Student: What surface does this nanobody cover?

Tutor: It lies across a helical stretch and neighbouring strands of its target, a bacterial ABM domain-containing protein. Every structure and outcome here comes from computation, not from an experiment.

Student: The target sequence is: MLIIEGWLHFAPGEIDKFAEAARIMVEATHQEEGCLHYSFARDMANPDILRIAERWTDDAALDAHLTSPHMAAFGAGLAQVERIGADIRLYNGDEVRRIM

The starting nanobody is: QVQLVESGGGLVQAGGSLRLSCAASGRTFSEYVVAWFRQAPGKEREFVAAVKTKGRTNYADSVKGRFTISRDNAKNTVFLQMNSLKPEDTAVYYCAAAEDLYAFWLNPDEGYWGQGTQVTVSS

In silico complex, binder last:
């Protein structure tokens, strides 16, 4: 299982300009085969940070996502806002157990 | 740094074939994901095909079954074999290289891009 987590840090006030593009991306991504989880969320401690959480069945599913038309649209939307930082990491692993 | 030079474009009749080449200088392609993008006049640049460092490939739906991307690390070159060409394939084709597929979308200015080669498909 592939796990992606991280954040995008937008310049003050820019994150709201991105909200619609982010919502559209999430909705399209949920329709993809091999998408186990896909979520964007605003960070409770810093309102200019967008948190990212994704789970994918395998590399093929993730590569299809990264070459999809909705990924291209997302990238175009991301280019319209000022970003001051990012840290996104990919892990390969398995769920140990569900806690809740 | 990496410099990318595309070649192999030209004029071809519908149903024909072309083979595009992307040659790198400076550093080797073996460390990079290499992709082809295209842009027709008045349209957005679109993804065509990619080949990862370990050989895995991806294609846009519009070219699947007709185009084949390959890499020759010994020649520091990536190819795009374009068969069954249609007028809709007419565009400037760009070669691009980056550390991963994410970089093409998240940090496009940090990737390496060629100058482009024109492909024109006549009906």
């Amino acid at each position: 299982m592939l796990i992606i987590e991280g954040w995008l840090h937008f310049a003050p006030g820019e994150i709201d300009k991105f909200a619609e593009a982010a919502r559209i991306m999430v909705e399209a991504t949920h329709q993809e085969e091999g998408c186990l989880h896909y979520s964007f969320a605003r960070d409770m401690a810093n309102p200019d940070i967008l948190r990212i959480a994704e789970r994918w069945t395998d590399d093929a599913a993730l590569d299809a996502h990264l070459t999809s038309p909705h990924m291209a649209a997302f990238g175009a939307g991301l280019a319209q806002v000022e970003r001051i930082g990012a840290d996104i990491r990919l892990y390969n692993g398995d769920e140990v157990r569900r806690i809740m | 740094q990496v410099q990318l030079v595309e070649s192999g474009g030209g004029l071809v009749q519908a149903g024909g074939s072309l083979r595009l080449s992307c040659a790198a200088s400076g550093r080797t392609f073996s460390e990079y994901v290499v992709a082809w993008f295209r842009q027709a006049p008045g349209k957005e640049r679109e993804f065509v095909a990619a080949v990862k460092t370990k050989g895995r490939t991806n294609y846009a739906d519009s070219v699947k079954g007709r185009f084949t991307i390959s890499r020759d690390n010994a020649k520091n070159t990536v190819f795009l074999q374009m068969n069954s060409l249609k007028p809709e394939d007419t565009a400037v084709y760009y070669c691009a290289a980056a550390e991963d597929l994410y970089a093409f979308w998240l940090n496009p200015d940090e990737g390496y891009w060629g100058q482009g080669t024109q492909v024109t498909v006549s009906s």

I number each chain sequentially, without an antibody scheme. The first mutant combines K52A, N58Y, L101H and W105L. Originally, binder K52 forms a salt bridge with target D63, N58 and L101 touch target D63 and T67, and L101 and W105 meet target L66. What happens?

Tutor: It brings a large predicted loss, and the nanobody cannot be placed reliably. Several contacts change together, so no single mutation takes the blame.

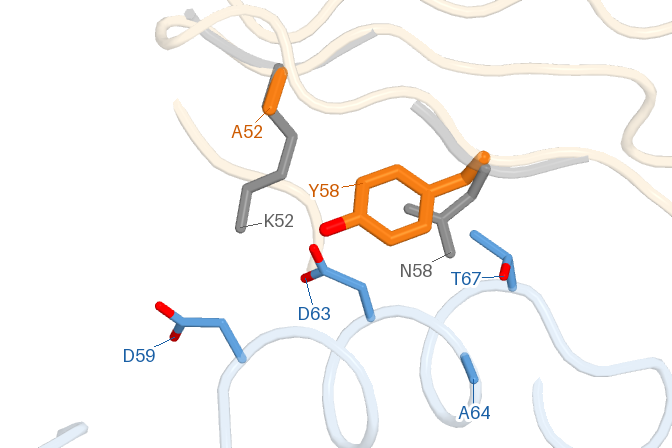
N58Y and K52A are overlaid on the starting pose near target D63 and T67, with old side chains gray, new ones orange and target residues blue. These views use one predicted model apiece and draw its polar contacts as dashes; some don't hold up in repeat predictions, and the text doesn't count them.

Student: What about L101R alone? That CDR3 leucine rests against target D63, L66 and T67.

Tutor: Predicted affinity is far lower, with no dependable binding geometry. Despite the nearby acid, a long, charged arginine probably fits poorly where leucine lies against the helix.

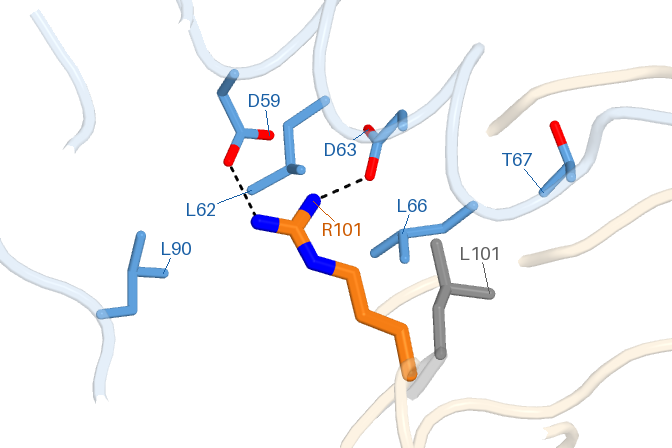
L101R is shown with target D63, L66 and T67.

Student: Next come K52D, R56I, W105D and L106K. Binder K52 and R56 pair with target D63, W105 contacts target L66, M71 and A72, and the L106 backbone hydrogen-bonds to target R83.

Tutor: These are predicted to destabilize the complex greatly, leaving its arrangement uncertain. Removing both positive partners of D63 and putting charges near hydrophobic surface could each contribute.

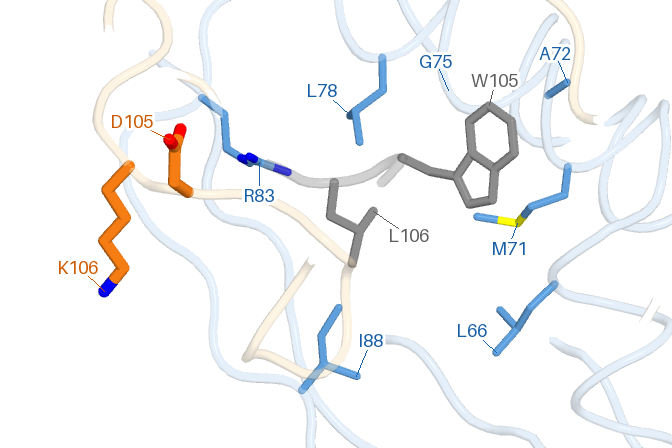
L106K and W105D are overlaid on the starting pose near target L66, M71, L78 and R83.

Student: And L106F alone, where leucine offers just that backbone bond to target R83?

Tutor: Predicted binding is essentially unchanged, so the starting design remains the current lead. Phenylalanine keeps the bond and reaches target L8, M71, F74, L78 and I88. The contacts don't explain why this brings no benefit.

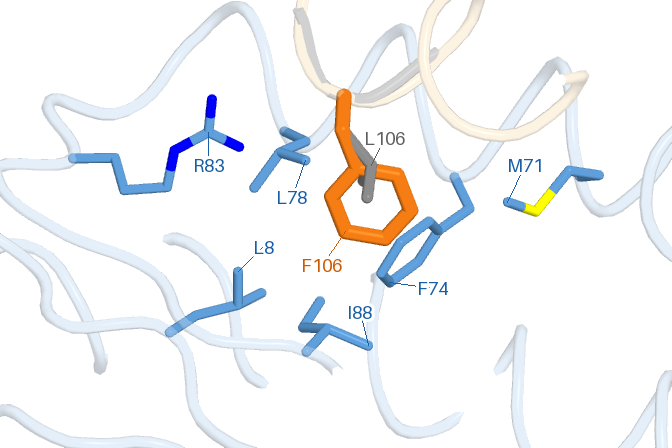
L106F appears among target L8, M71, F74, L78, R83 and I88.

Student: How about R56K, Y102L, W105F and L106I? Binder R56 pairs with target D63, Y102 touches target I4 and L66, W105 hydrogen-bonds to the L66 backbone, and L106 bonds to target R83.

Tutor: This is a much poorer predicted binder. I106 keeps its backbone bond, but K56 lacks the salt bridge, L102 misses I4, and F105 packs without hydrogen bonding, having no ring NH. Binder K52 also stops packing against D63. These losses may add up.

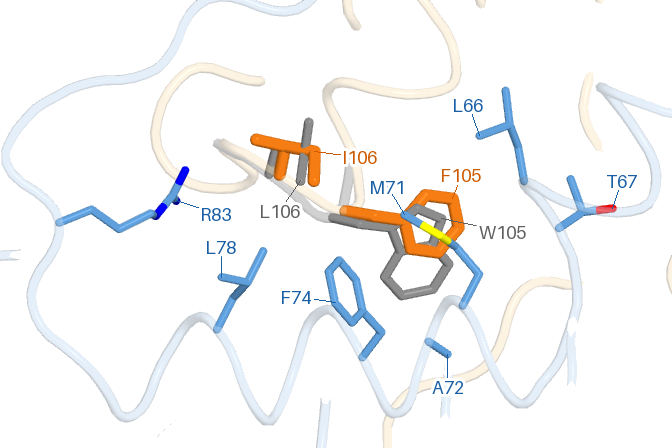
W105F and L106I are drawn beside target L66, M71, A72 and R83.

Student: What does L101F do at leucine's spot against target D63, L66 and T67?

Tutor: Predicted binding is reduced. Phenylalanine touches the same residues, which suggests that shape matters here as well as hydrophobicity.

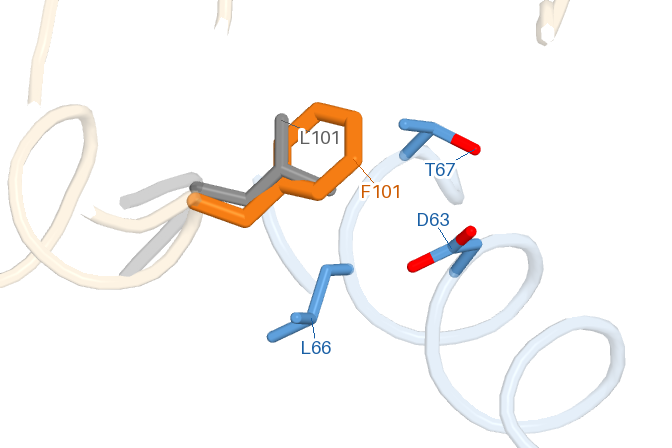
L101F is shown beside target D63, L66 and T67.

Student: And L106Y, replacing the leucine whose backbone bonds to target R83?

Tutor: That is a predicted gain, and this mutant becomes the current lead. Tyrosine retains the bond and settles against target L8, M71, F74, L78 and I88, while binder Y102 gains a hydrogen bond to target E54. Phenylalanine reaches the same patch without a gain, so the hydroxyl or the new E54 bond may make the difference.

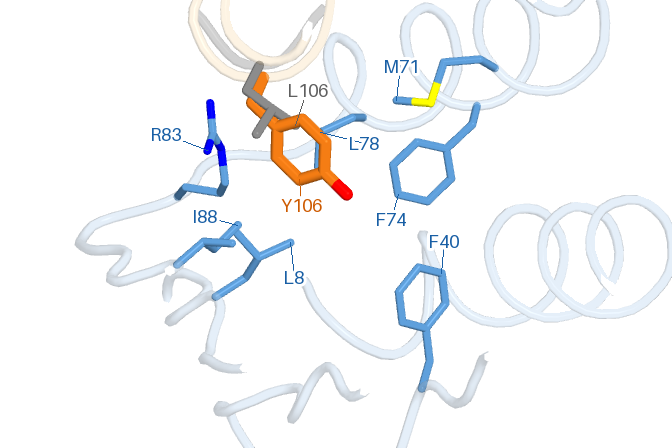
L106Y appears with target L8, F40, M71, F74, L78 and I88.

Student: From there, take N58T, L101H, Y102F and Y106W. Binder N58 and L101 touch target D63 and T67, Y102 bonds to target E54, and Y106 covers the hydrophobic patch.

Tutor: Predicted binding is sharply reduced, and no trustworthy placement emerges. Phenylalanine lacks the hydroxyl for E54, and histidine or tryptophan may fit badly, but their effects cannot be separated.

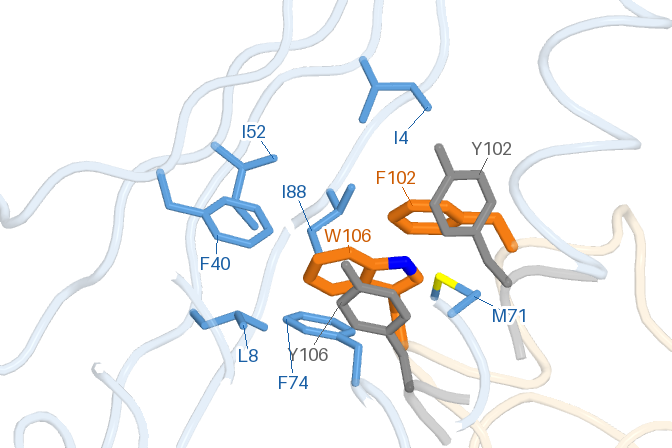
Y106W and Y102F are shown near target I4, L8, M71, F74 and I88.

Student: What about Y102R? The tyrosine lies against target I4, L62 and L66, besides bonding to E54.

Tutor: Predicted affinity is higher, so Y102R joins L106Y in the current lead. Arginine forms a salt bridge with target E54 and packs against I4, L66 and I88. It probably suits this site by pairing a charged tip with a long hydrocarbon stem.

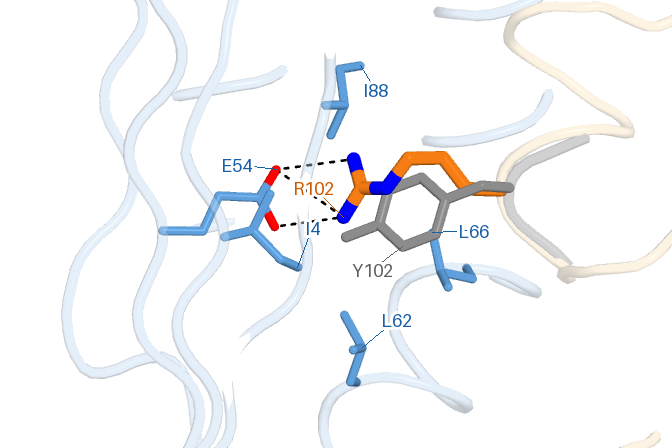
Y102R is drawn with target I4, E54, L62, L66 and I88.

Student: Now L101F, R102Y, Y106L and N107G. Binder L101 sits on the helix, R102 pairs with target E54, Y106 covers the patch, and N107 now only grazes target R83.

Tutor: The predicted loss is large. The E54 salt bridge becomes a hydrogen bond, L106 leaves the patch bare, and F101 loses target D63, although binder R56 gains a salt bridge with target D59. Undoing both earlier gains while adding the unfavourable L101F plausibly explains it.

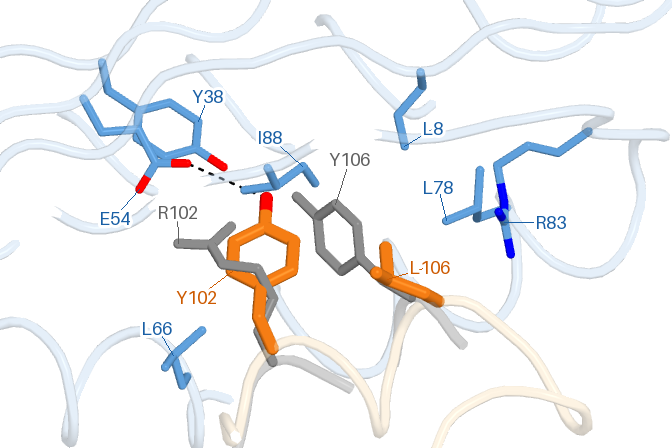
Y106L and R102Y appear near target L8, E54, L66, L78 and I88.

Student: What of T53P, at a CDR2 position with no consistent target contact?

Tutor: Predicted affinity is about the same, and the mutation is not kept. Proline makes no lasting contact either, and the loop apparently tolerates its rigidity.

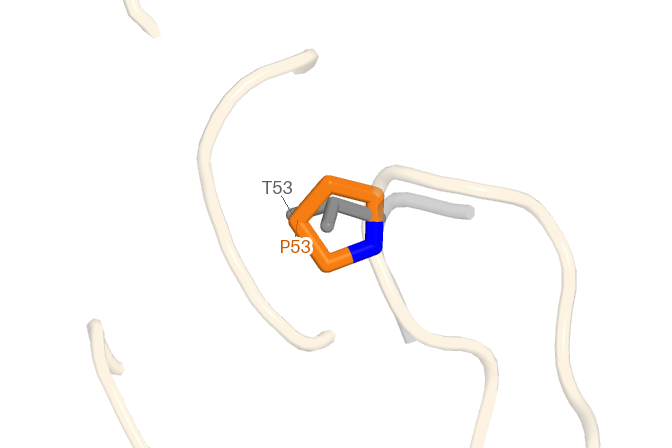
T53P is shown with no target residue close enough to draw.

Student: And R56Y? That CDR2 arginine touches target A60 and forms a salt bridge with D63.

Tutor: It is predicted to destabilize the complex. Tyrosine finds no steady partner, so losing the charge pair is the likely cost.

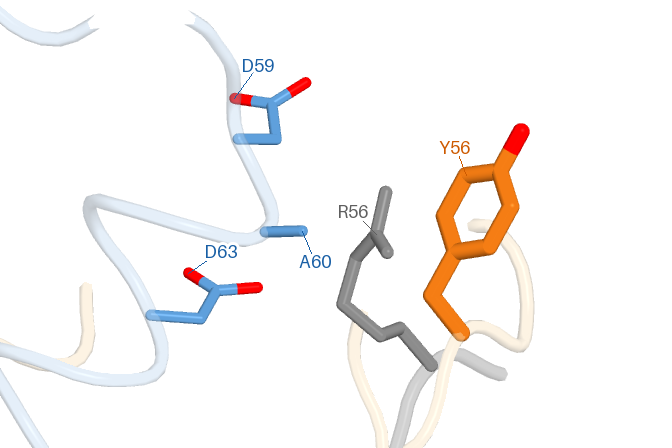
R56Y is drawn near target D59, A60 and D63.

Student: How does Y106S fare? In the current lead, the ring meets target L8, F74, L78 and I88.

Tutor: Predicted affinity is much lower. The backbone bond to target R83 survives, but the ring's packing disappears, and binder R102 loses target I88. Serine seems too small and polar for this patch.

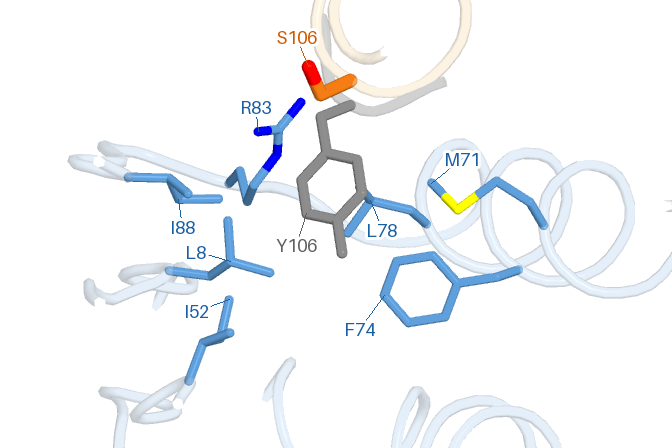
Y106S appears among target L8, F74, L78, R83 and I88.

Student: Consider K52H, K54D, A103L and N107G. Binder K52 pairs with target D63, K54 and A103 have no regular contacts, and N107 brushes target R83.

Tutor: Predicted binding is improved, and all four enter the current lead. H52 only skims D63, D54 and L103 make no stable contacts, and G107 still brushes R83, while binder Y106 regains target M71. The loops may sit better, but the contacts don't clearly explain a gain that sacrifices a salt bridge, and no single mutation earns the credit.

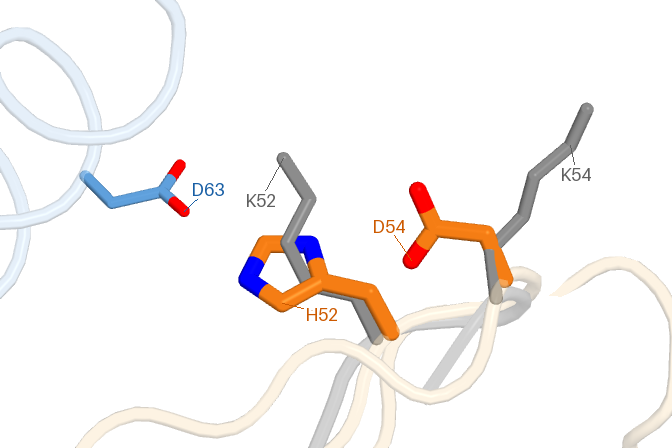
K52H and K54D are shown with target D63.

Student: What about L101Q, again replacing the leucine against target D63, L66 and T67?

Tutor: It makes a far poorer predicted binder. Yet glutamine hydrogen-bonds to D63 and still touches L66 and T67, and binder N58 gains a bond to T67. Those bonds may not repay the cost of burying a polar amide in leucine's place.

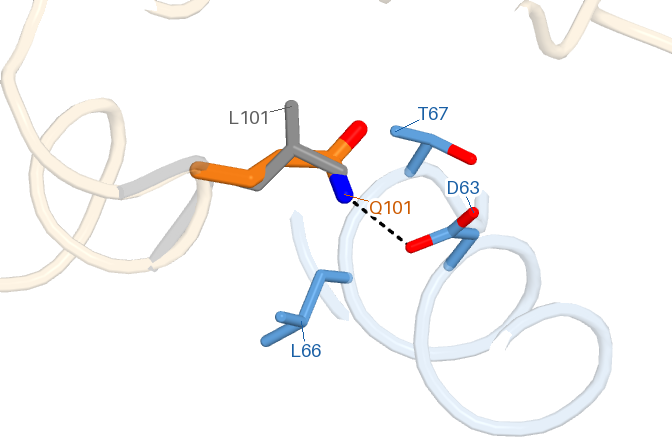
L101Q is drawn beside target D63, L66 and T67.

Student: And R56V, D100E, R102L and Y106G? Binder R56 and R102 pair with target D63 and E54 respectively, D100 has no steady contact, and Y106 covers the patch.

Tutor: Together they give a large predicted loss, with no credible docked arrangement. Removing both salt bridges and the aromatic ring probably leaves too little to hold the interface.

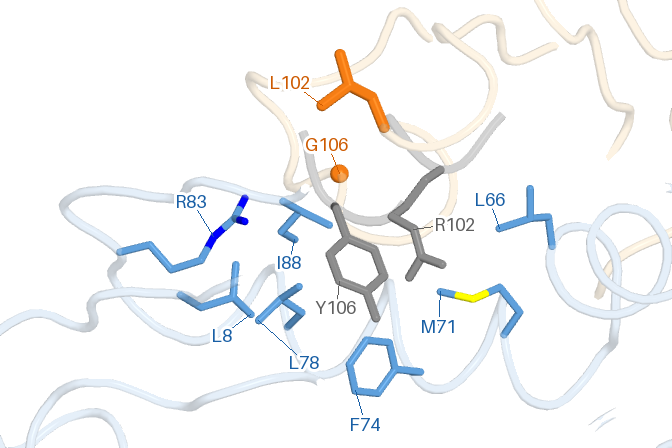
Y106G and R102L appear near target L8, L66, M71, F74, L78 and I88.

Student: Which design comes out best overall?

Tutor: The one carrying K52H, K54D, Y102R, A103L, L106Y and N107G. It is a far better predicted binder than the start, with a confidently modelled interface. Its sequence is: QVQLVESGGGLVQAGGSLRLSCAASGRTFSEYVVAWFRQAPGKEREFVAAVHTDGRTNYADSVKGRFTISRDNAKNTVFLQMNSLKPEDTAVYYCAAAEDLRLFWYGPDEGYWGQGTQVTVSS

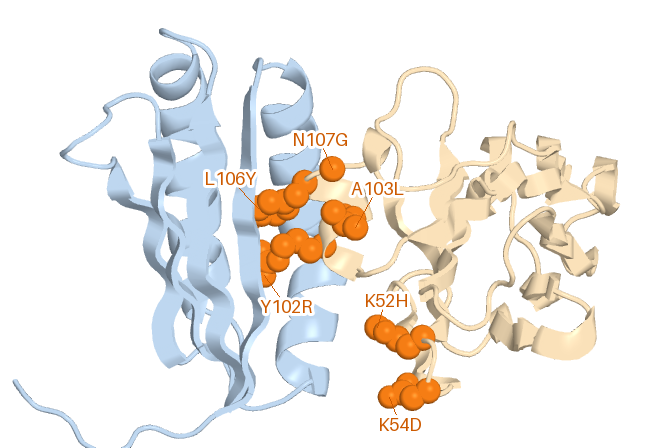
The final complex shows the target in pale blue and the binder in pale orange, with side chains that differ from the start as orange spheres.

Student: So what does this target want from a binder?

Tutor: In CDR3, the predictions favor leucine at 101 against target D63, L66 and T67, arginine at 102 reaching target E54, and tyrosine at 106 covering target L8, M71, F74, L78 and I88 while its backbone bonds to R83. Binder W105 bonds to the target L66 backbone and lies against M71, A72 and G75, though no mutant isolates its contribution.

Elsewhere, they favor arginine at binder position 56, paired with target D63, while binder F47 and N58 rest on target T67. They argue against charged, polar or aromatic replacements at 101, a small residue at 106, and losing the charge at 56. Extra contacts or hydrogen bonds alone do not ensure a predicted gain, so match each side chain to the shape and polarity of its site.